A tyrosine in an arginine-rich stretch of helix marks the site on the bacterial regulatory protein RecX where this 83-residue helical minibinder sits. Every structure and binding outcome here comes from a computer prediction, and none from an assay.

The target sequence is: MLLTVFNLNLPYFVTFLYFRFLPLYALPMRSSPRKLSSETDLYTAAINGLARRAYSVYEMRTYLERRAGDKTAVGRILDRLKQQKLLDDARYARQFVRLRAEIRKQGSFRIARDLRARGVPDRHIEAALAERAAESDESEIVRARLVRRLKSLRGPLDERSTASLYRSLLRAGFSADTIRRELRALPKISVDEFPDTPSEDT

The starting binder is: SDDEDLLGLDGGHEIAQEAAREAADEAANPELAERRRRERRERGDADMEGPAELAERLRGRIQEILAEASPEVRREYRELARQ

This is the structural model for those sequences.
């Protein structure tokens, strides 16, 4: 598997990517990554990881546990990172919600599911979604997606296209009530026959 | 992925801004700066970056990621940063 690198110019990132921790002369390549026994080295690995991407606390714990020779140090490192505000699940959740709602136009149900998969506690997920809901209305996102789809159609919505849009919006994470309300705002559409839960895509 | 790049940029920007605010606080309050340096030494963290050094390193990394990012990712990051 190829390693993903945000910044190839930093020495620490280059050494992790190429499995070469020594000078340019020809040394035998190691067959597996070295475990880190020093707490200082483990902390440095954490900082290098954070320089590449954002992490939830769960994601960083997993990253450090794979690298730790002494797993009891992982908890101490996580506590230091939280104290320094380099790890913060509430911040992670807020930024994830902003990205997925504003840029990817996803609904709150899908965003919540994906945050849970990243190990973010429900209290932070709920707080981030509530904060977002106070700032913007998902109905506007649904309406914008409907308007965009209507502009790409050559005629009015038929029953098949309406059902396809409904299922697509359910998979994007919007509530059935919100989707039905916005569909009813379009002329000549009955939405009472659609199910409240998404159909499985087979 | 573009989402991981954007999340990393947005998260890195916020961390860098917090570190810059801490650096400004320490510049305005030498007693606070000395206390925080002492606390780091007492924890065994004497080699850790101070907030000014951290802020500069994170800004440099953000710029390097942006230089390699696609035009679409750069536009999307600017949209997120406006808020």
């Amino acid at each position: 598997m190829l390693l993903t690198v945000f910044n190839l110019n930093l020495p620490y990132f280059v050494t992790f990517l190429y499995f070469r921790f020594l000078p340019l002369y020809a040394l035998p390549m190691r067959s597996s990554p070295r475990k880190l026994s020093s707490e200082t080295d483990l902390y440095t690995a954490a900082i290098n990881g954070l320089a590449r991407r954002a992490y939830s606390v769960y994601e960083m714990r997993t990253y450090l546990e794979r690298r730790a020779g002494d797993k009891t140090a992982v908890g101490r490192i996580l506590d230091r990172l939280k104290q320094q505000k380099l790890l913060d699940d509430a911040r992670y959740a807020r930024q994830f919600v902003r990205l997925r709602a504003e840029i990817r136009k996803q609904g709150s149900f899908r965003i919540a599911r994906d945050l849970r998969a990243r190990g973010v506690p429900d209290r932070h997920i709920e707080a981030a979604l509530a904060e977002r809901a106070a700032e913007s209305d998902e109905s506007e996102i649904v309406r914008a997606r409907l308007v965009r789809r209507l502009k790409s159609l050559r005629g009015p919505l038929d029953e098949r296209s309406t059902a396809s849009l409904y299922r697509s919006l359910l998979r994007a994470g919007f509530s059935a009530d919100t989707i039905r309300r916005e569909l009813r705002a379009l002329p000549k559409i009955s939405v009472d026959e659609f199910p409240d839960t998404p159909s499985e895509d087979t | 992925s573009d989402d991981e790049d954007l999340l990393g940029l947005d998260g890195g920007h916020e961390i860098a801004q917090e570190a810059a605010r801490e650096a400004a606080d320490e510049a305005a309050n030498p007693e606070l700066a000395e206390r925080r340096r002492r606390e780091r030494r007492e924890r065994g963290d004497a080699d850790m970056e101070g907030p000014a050094e951290l802020a500069e390193r994170l800004r440099g990394r953000i710029q390097e990621i942006l230089a390699e990012a696609s035009p679409e990712v750069r536009r999307e990051y600017r949209e997120l940063a406006r808020q």

That tyrosine is RecX Y92, and the binder's L7 rests against it. Residues below belong to the binder unless assigned to RecX or the target. Each step mutates the baseline, meaning the best design so far, and is judged against it.

Step 1 is G11M, and predicted binding gets better. Glycine at this helix 1 position only grazes target Q95, whereas methionine lies against target A54, R91, Y92 and Q95, and the binder shifts its pose. The long, flexible side chain probably fills space that glycine leaves empty. G11M joins the baseline.

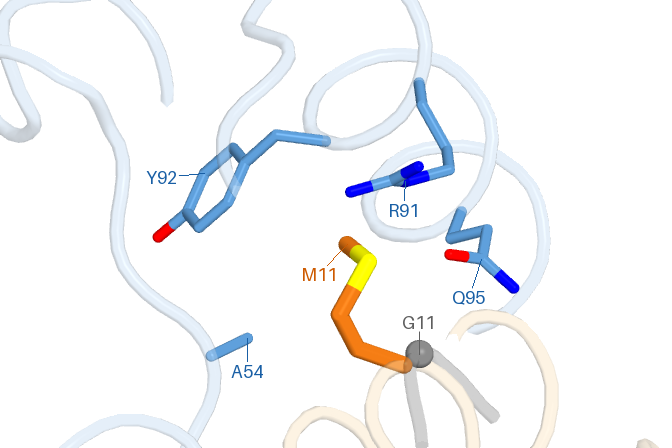
G11M beside RecX A54, R91, Y92 and Q95, with the old side chain gray, the new one orange and target residues blue. Only one of the repeated predictions is pictured each time, with dashes for its possible hydrogen bonds; some don't hold up in repeat predictions, and the text doesn't count them.

In step 2, the modelled affinity of A69E/L80F comes out far behind the baseline. A69 is a loop residue without a steady partner, while L80, in helix 4, nestles against target R98, L99 and I103. The variant has no reliable placement. Phenylalanine may be too bulky for the leucine's seat, though neither mutation is tested alone.

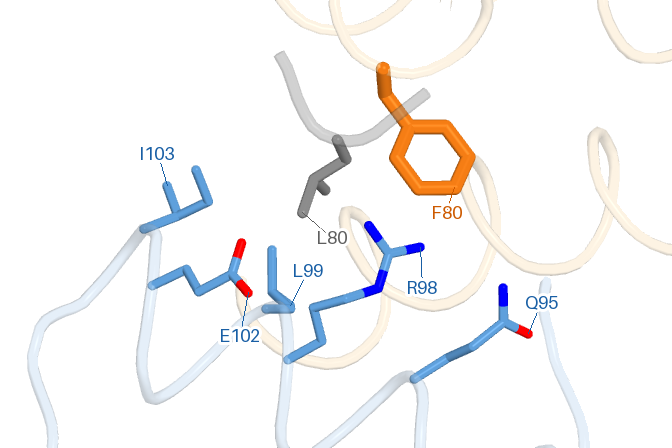
L80F near RecX R98, L99, E102 and I103.

Scoring D3A/M48V in step 3 suggests much poorer binding. In the baseline, D3 in helix 1 forms salt bridges with target R100 and R104, and the loop residue M48 leans on target Y43 and R80. Alanine removes the charge and valine shortens the reach, so either could explain why the binder finds no convincing pose.

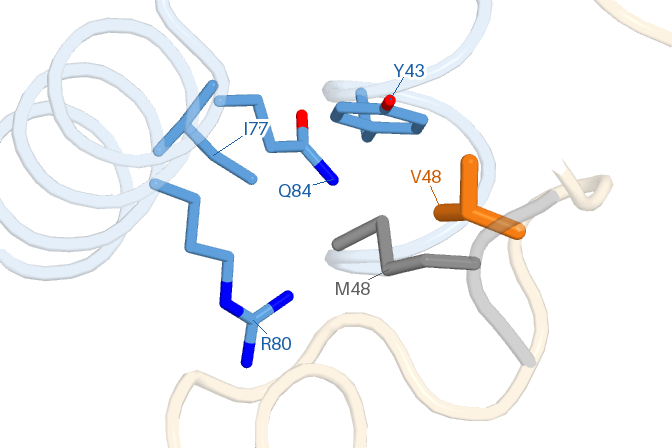
M48V near RecX Y43, I77, R80 and Q84.

When it comes to D3E, step 4, predicted binding gets far worse. Glutamate keeps the charge that pairs with target R100 and R104, yet the docking becomes uncertain. Its extra methylene may misplace the carboxylate, a reminder that a conservative mutation still changes geometry.

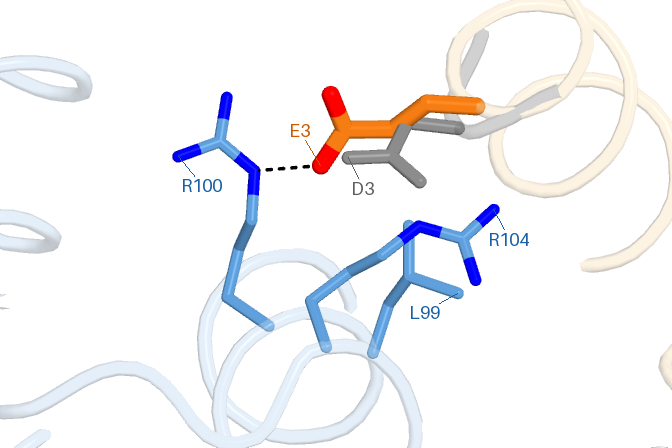
D3E with RecX L99, R100 and R104.

Set against the baseline, E4K in step 5 falls far behind in computed affinity. E4, in helix 1, makes a salt bridge with target R118. Lysine brings a positive charge toward that arginine, and repulsion is a likely reason that no dependable complex emerges.

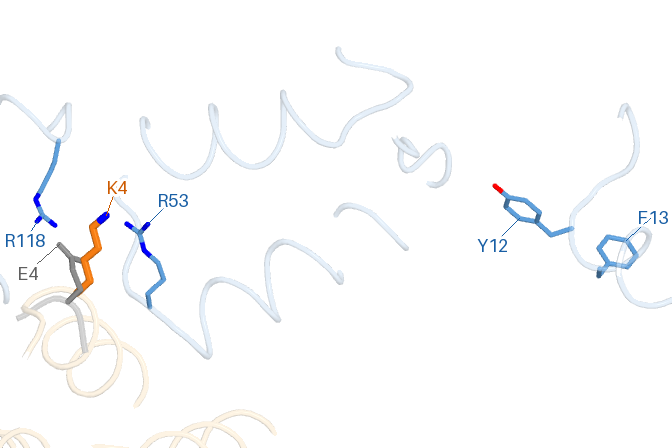
E4K with RecX Y12, F13, R53 and R118.

For step 6, E79R, scoring suggests poorer binding. The glutamate in helix 4 rests on target I103, while arginine finds no lasting contact. Target R104 trades its salt bridge with the binder's E76 for one with E72, and the binder's L80 loses its backbone hydrogen bond to target R98. Added positive charge may unsettle this helix beside a basic surface.

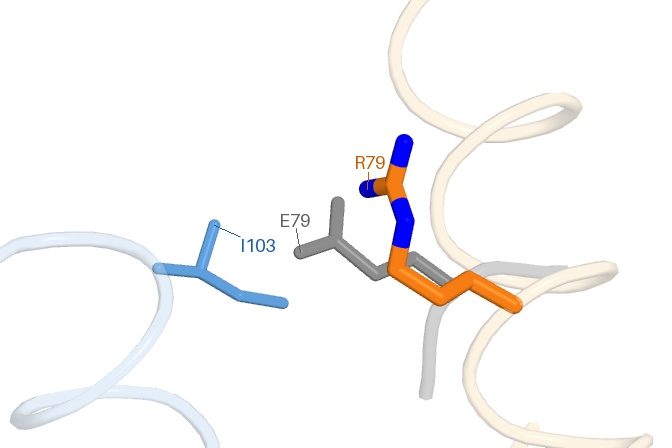
E79R beside RecX I103.

With D2L/D3P in step 7, expected binding gets much worse. D2 only brushes target R104, but D3 pairs with both that arginine and target R100. Both acids are now gone, and proline constrains the backbone at the start of helix 1. The variant cannot be placed with confidence, and the two effects cannot be separated.

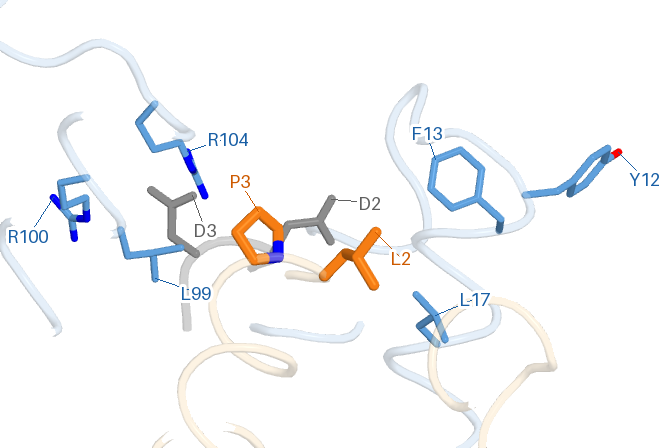
D2L/D3P near RecX L99, R100 and R104.

The predicted affinity of G8K, step 8, trails the baseline by a wide margin. G8, in helix 1, just skims target R53 and A54. A long cationic side chain may be both crowded and repelled there, although the resulting pose is too doubtful to confirm either.

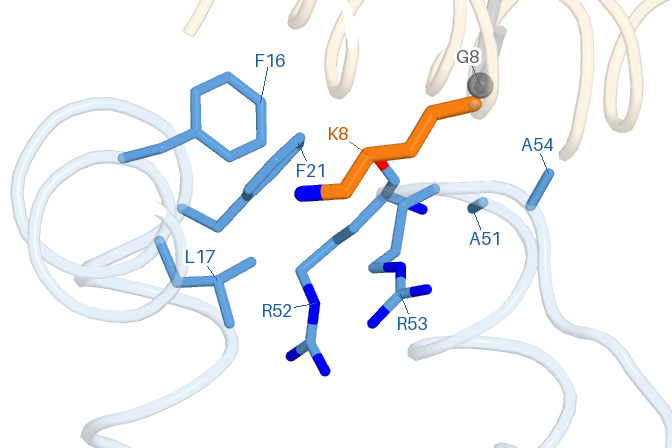
G8K near RecX A51, R52, R53 and A54.

Scoring L7S/R61K in step 9 points to far weaker binding. L7, in helix 1, sits among target A54, Y92, Q95 and F96, and R61, in helix 3, touches target A51. No trustworthy pose remains. Small, polar serine seems a poor match for an aromatic patch, but R61K may share the blame.

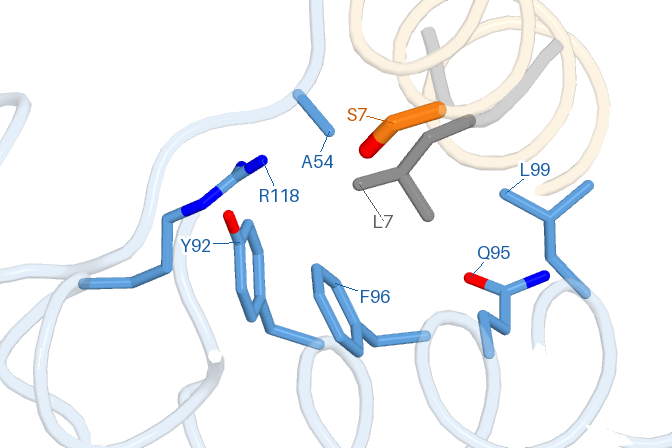
L7S among RecX A54, Y92, Q95 and F96.

Step 10 brings S1V/I65W, and modelled binding gets far worse. S1, at the chain's tip, has no regular partner, and I65, in helix 3, lightly meets target A51 and R52. Tryptophan might be too large, but the variant's placement is unresolved and such sparse contacts do not explain the loss.

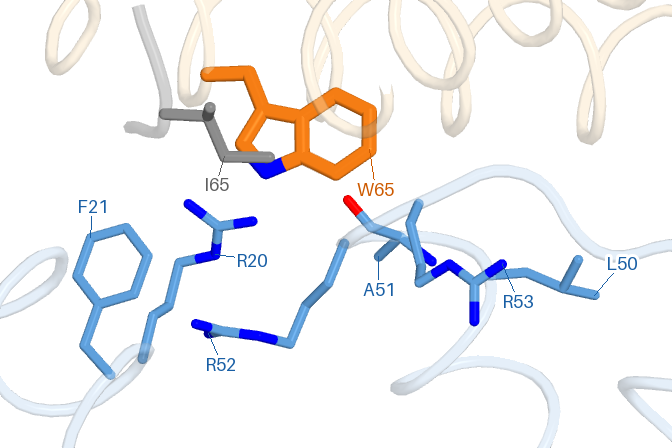
I65W near RecX L50, A51, R52 and R53.

In step 11, L7I comes out behind in computed affinity. Isoleucine keeps the leucine's partners and adds target L99, but the pose shifts. E4 gains contacts with target R53 and A54 while nearing the like-charged target E59. M11 leaves target A54, and the binder's R43 leaves target Q83. Branching close to the backbone seems to suit this patch less well than leucine's shape, so the baseline still carries only G11M.

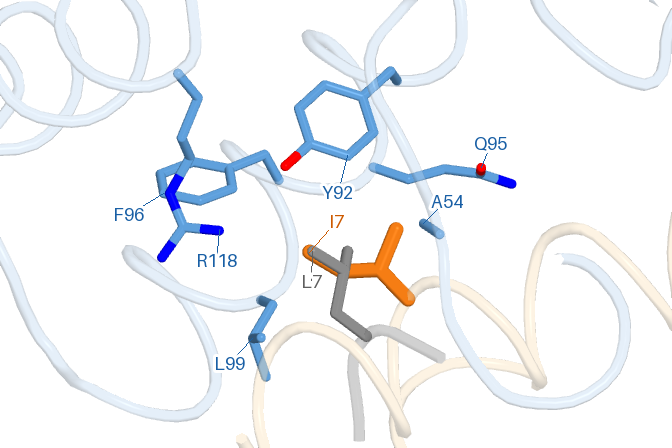
L7I among RecX A54, Y92, Q95, F96 and L99.

Scoring D10L/R57K in step 12 suggests better binding. D10, in helix 1, has a hydrogen bond to target Q95 and a salt bridge with target R98. Leucine gives up both and packs against that glutamine instead. In helix 3, R57 rests on target I47, which lysine hardly reaches. Elsewhere, L80 gains target E102, and the binder's E79 lets go of target I103. Leucine's nonpolar surface and preference for helices may outweigh the lost polar bonds, but the credit belongs to the pair, and both are carried forward.

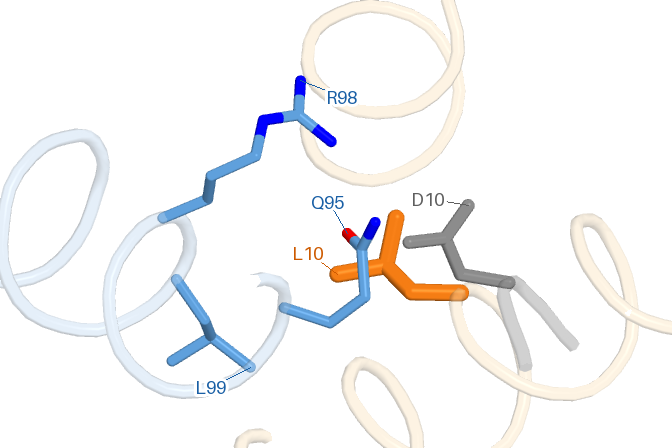
D10L with RecX Q95, R98 and L99.

As for E4D in step 13, predicted binding stays about where it was. The shorter acid still pairs with target R118, while the binder's L54 loses touch with target L86. Taken with E4K, this implies that charge matters more than length at position 4. The baseline keeps glutamate.

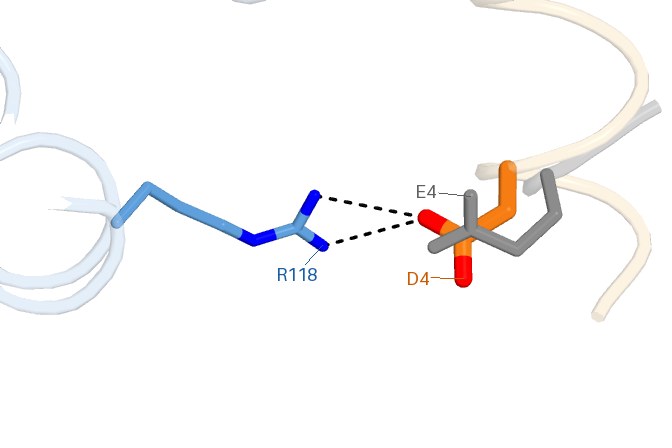
E4D beside RecX R118.

The expected affinity of E76D, step 14, comes out roughly even. In a shifted pose, this helix 4 residue still leans on target I103 but loses its salt bridge with target R104, so that bridge appears dispensable. Packing of D3 against target R104, and of L54 against target L86, also lapses. The mutation is not kept.

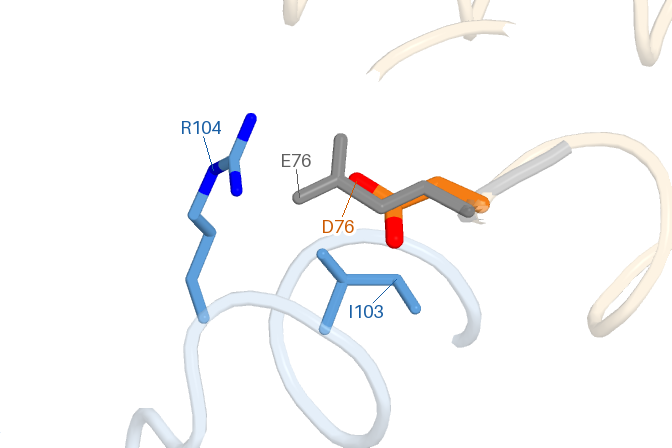
E76D with RecX I103 and R104.

For E14D/E49D in step 15, scoring indicates stronger binding. E14, in helix 1, lies against target R91, pairs with target R94 and hydrogen-bonds to target Q95. Aspartate drops the hydrogen bond but forms salt bridges with both arginines. Loop position 49 has no steady contact either way. D45 gains a hydrogen bond to target Q84, while the binder's D3 and L54 lose their packing against target L99 and L86, respectively. The added salt bridge is a plausible cause, though E14D is not isolated. Both mutations enter the baseline.

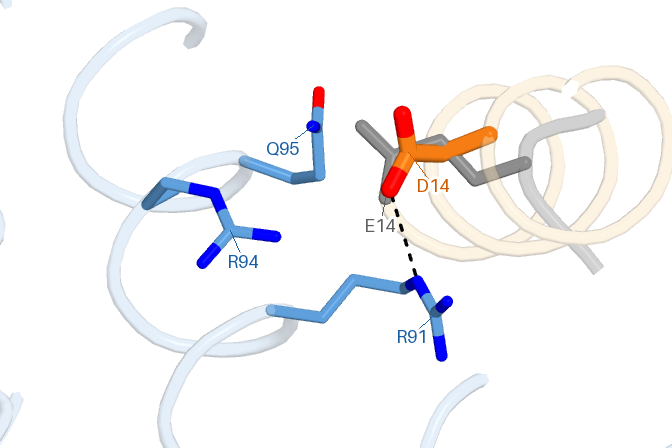
E14D with RecX R91, R94 and Q95.

With E76G in step 16, predicted binding gets much worse. The contacts with target I103 and R104 vanish, and the binder adopts a different pose in which glycine merely grazes target F16. Since aspartate is tolerated without the salt bridge, the likelier causes are lost packing and glycine's tendency to loosen a helix.

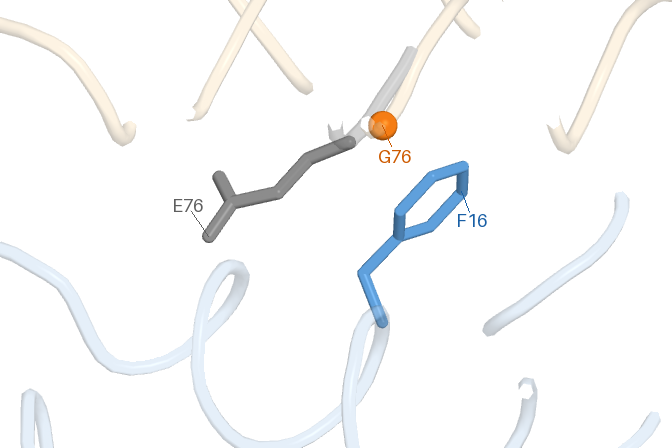
E76G with RecX F16.

The best design overall is the one from step 15, D10L/G11M/E14D/E49D/R57K. It is predicted to bind far better than the start, with a confidently modelled interface.

Its sequence is: SDDEDLLGLLMGHDIAQEAAREAADEAANPELAERRRRERRERGDADMDGPAELAEKLRGRIQEILAEASPEVRREYRELARQ

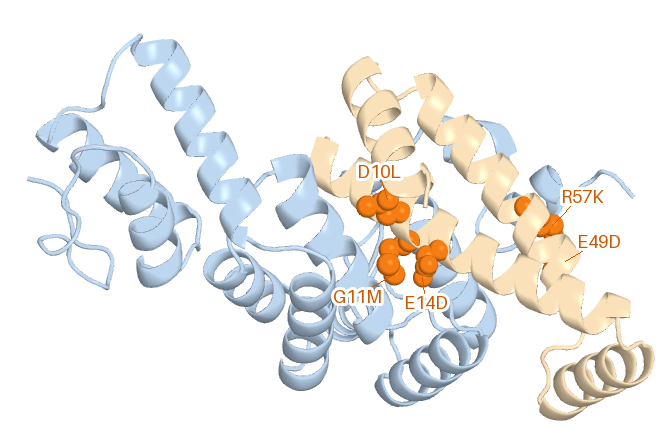
The whole final complex, with RecX pale blue, the binder pale orange and side chains that differ from the start as orange spheres.

Against RecX, the predictions favor a nonpolar stripe on helix 1 with acids at both ends. L6, L7, L10 and M11 cover the patch formed by target A54, Y92, Q95, F96 and L99, with leucine preferred over isoleucine at 7 and methionine over glycine at 11. At one end, position 3 does best as aspartate, facing target R100 and R104, while position 4 accepts either acid opposite target R118. At the other, D14, E18 and E22 meet the basic group of target K85, R91 and R94.

Beyond that helix, the loop acids D45 and D47 pair with target R80, and helix 4 holds target I103 through leucine at 80 and either acid at 76. The predictions argue against positive charge at 4, 8 or 79, glycine at 76, and replacing D3 or L7. On the weaker evidence of paired mutations, they also favor keeping large aromatic side chains away from 65 and 80.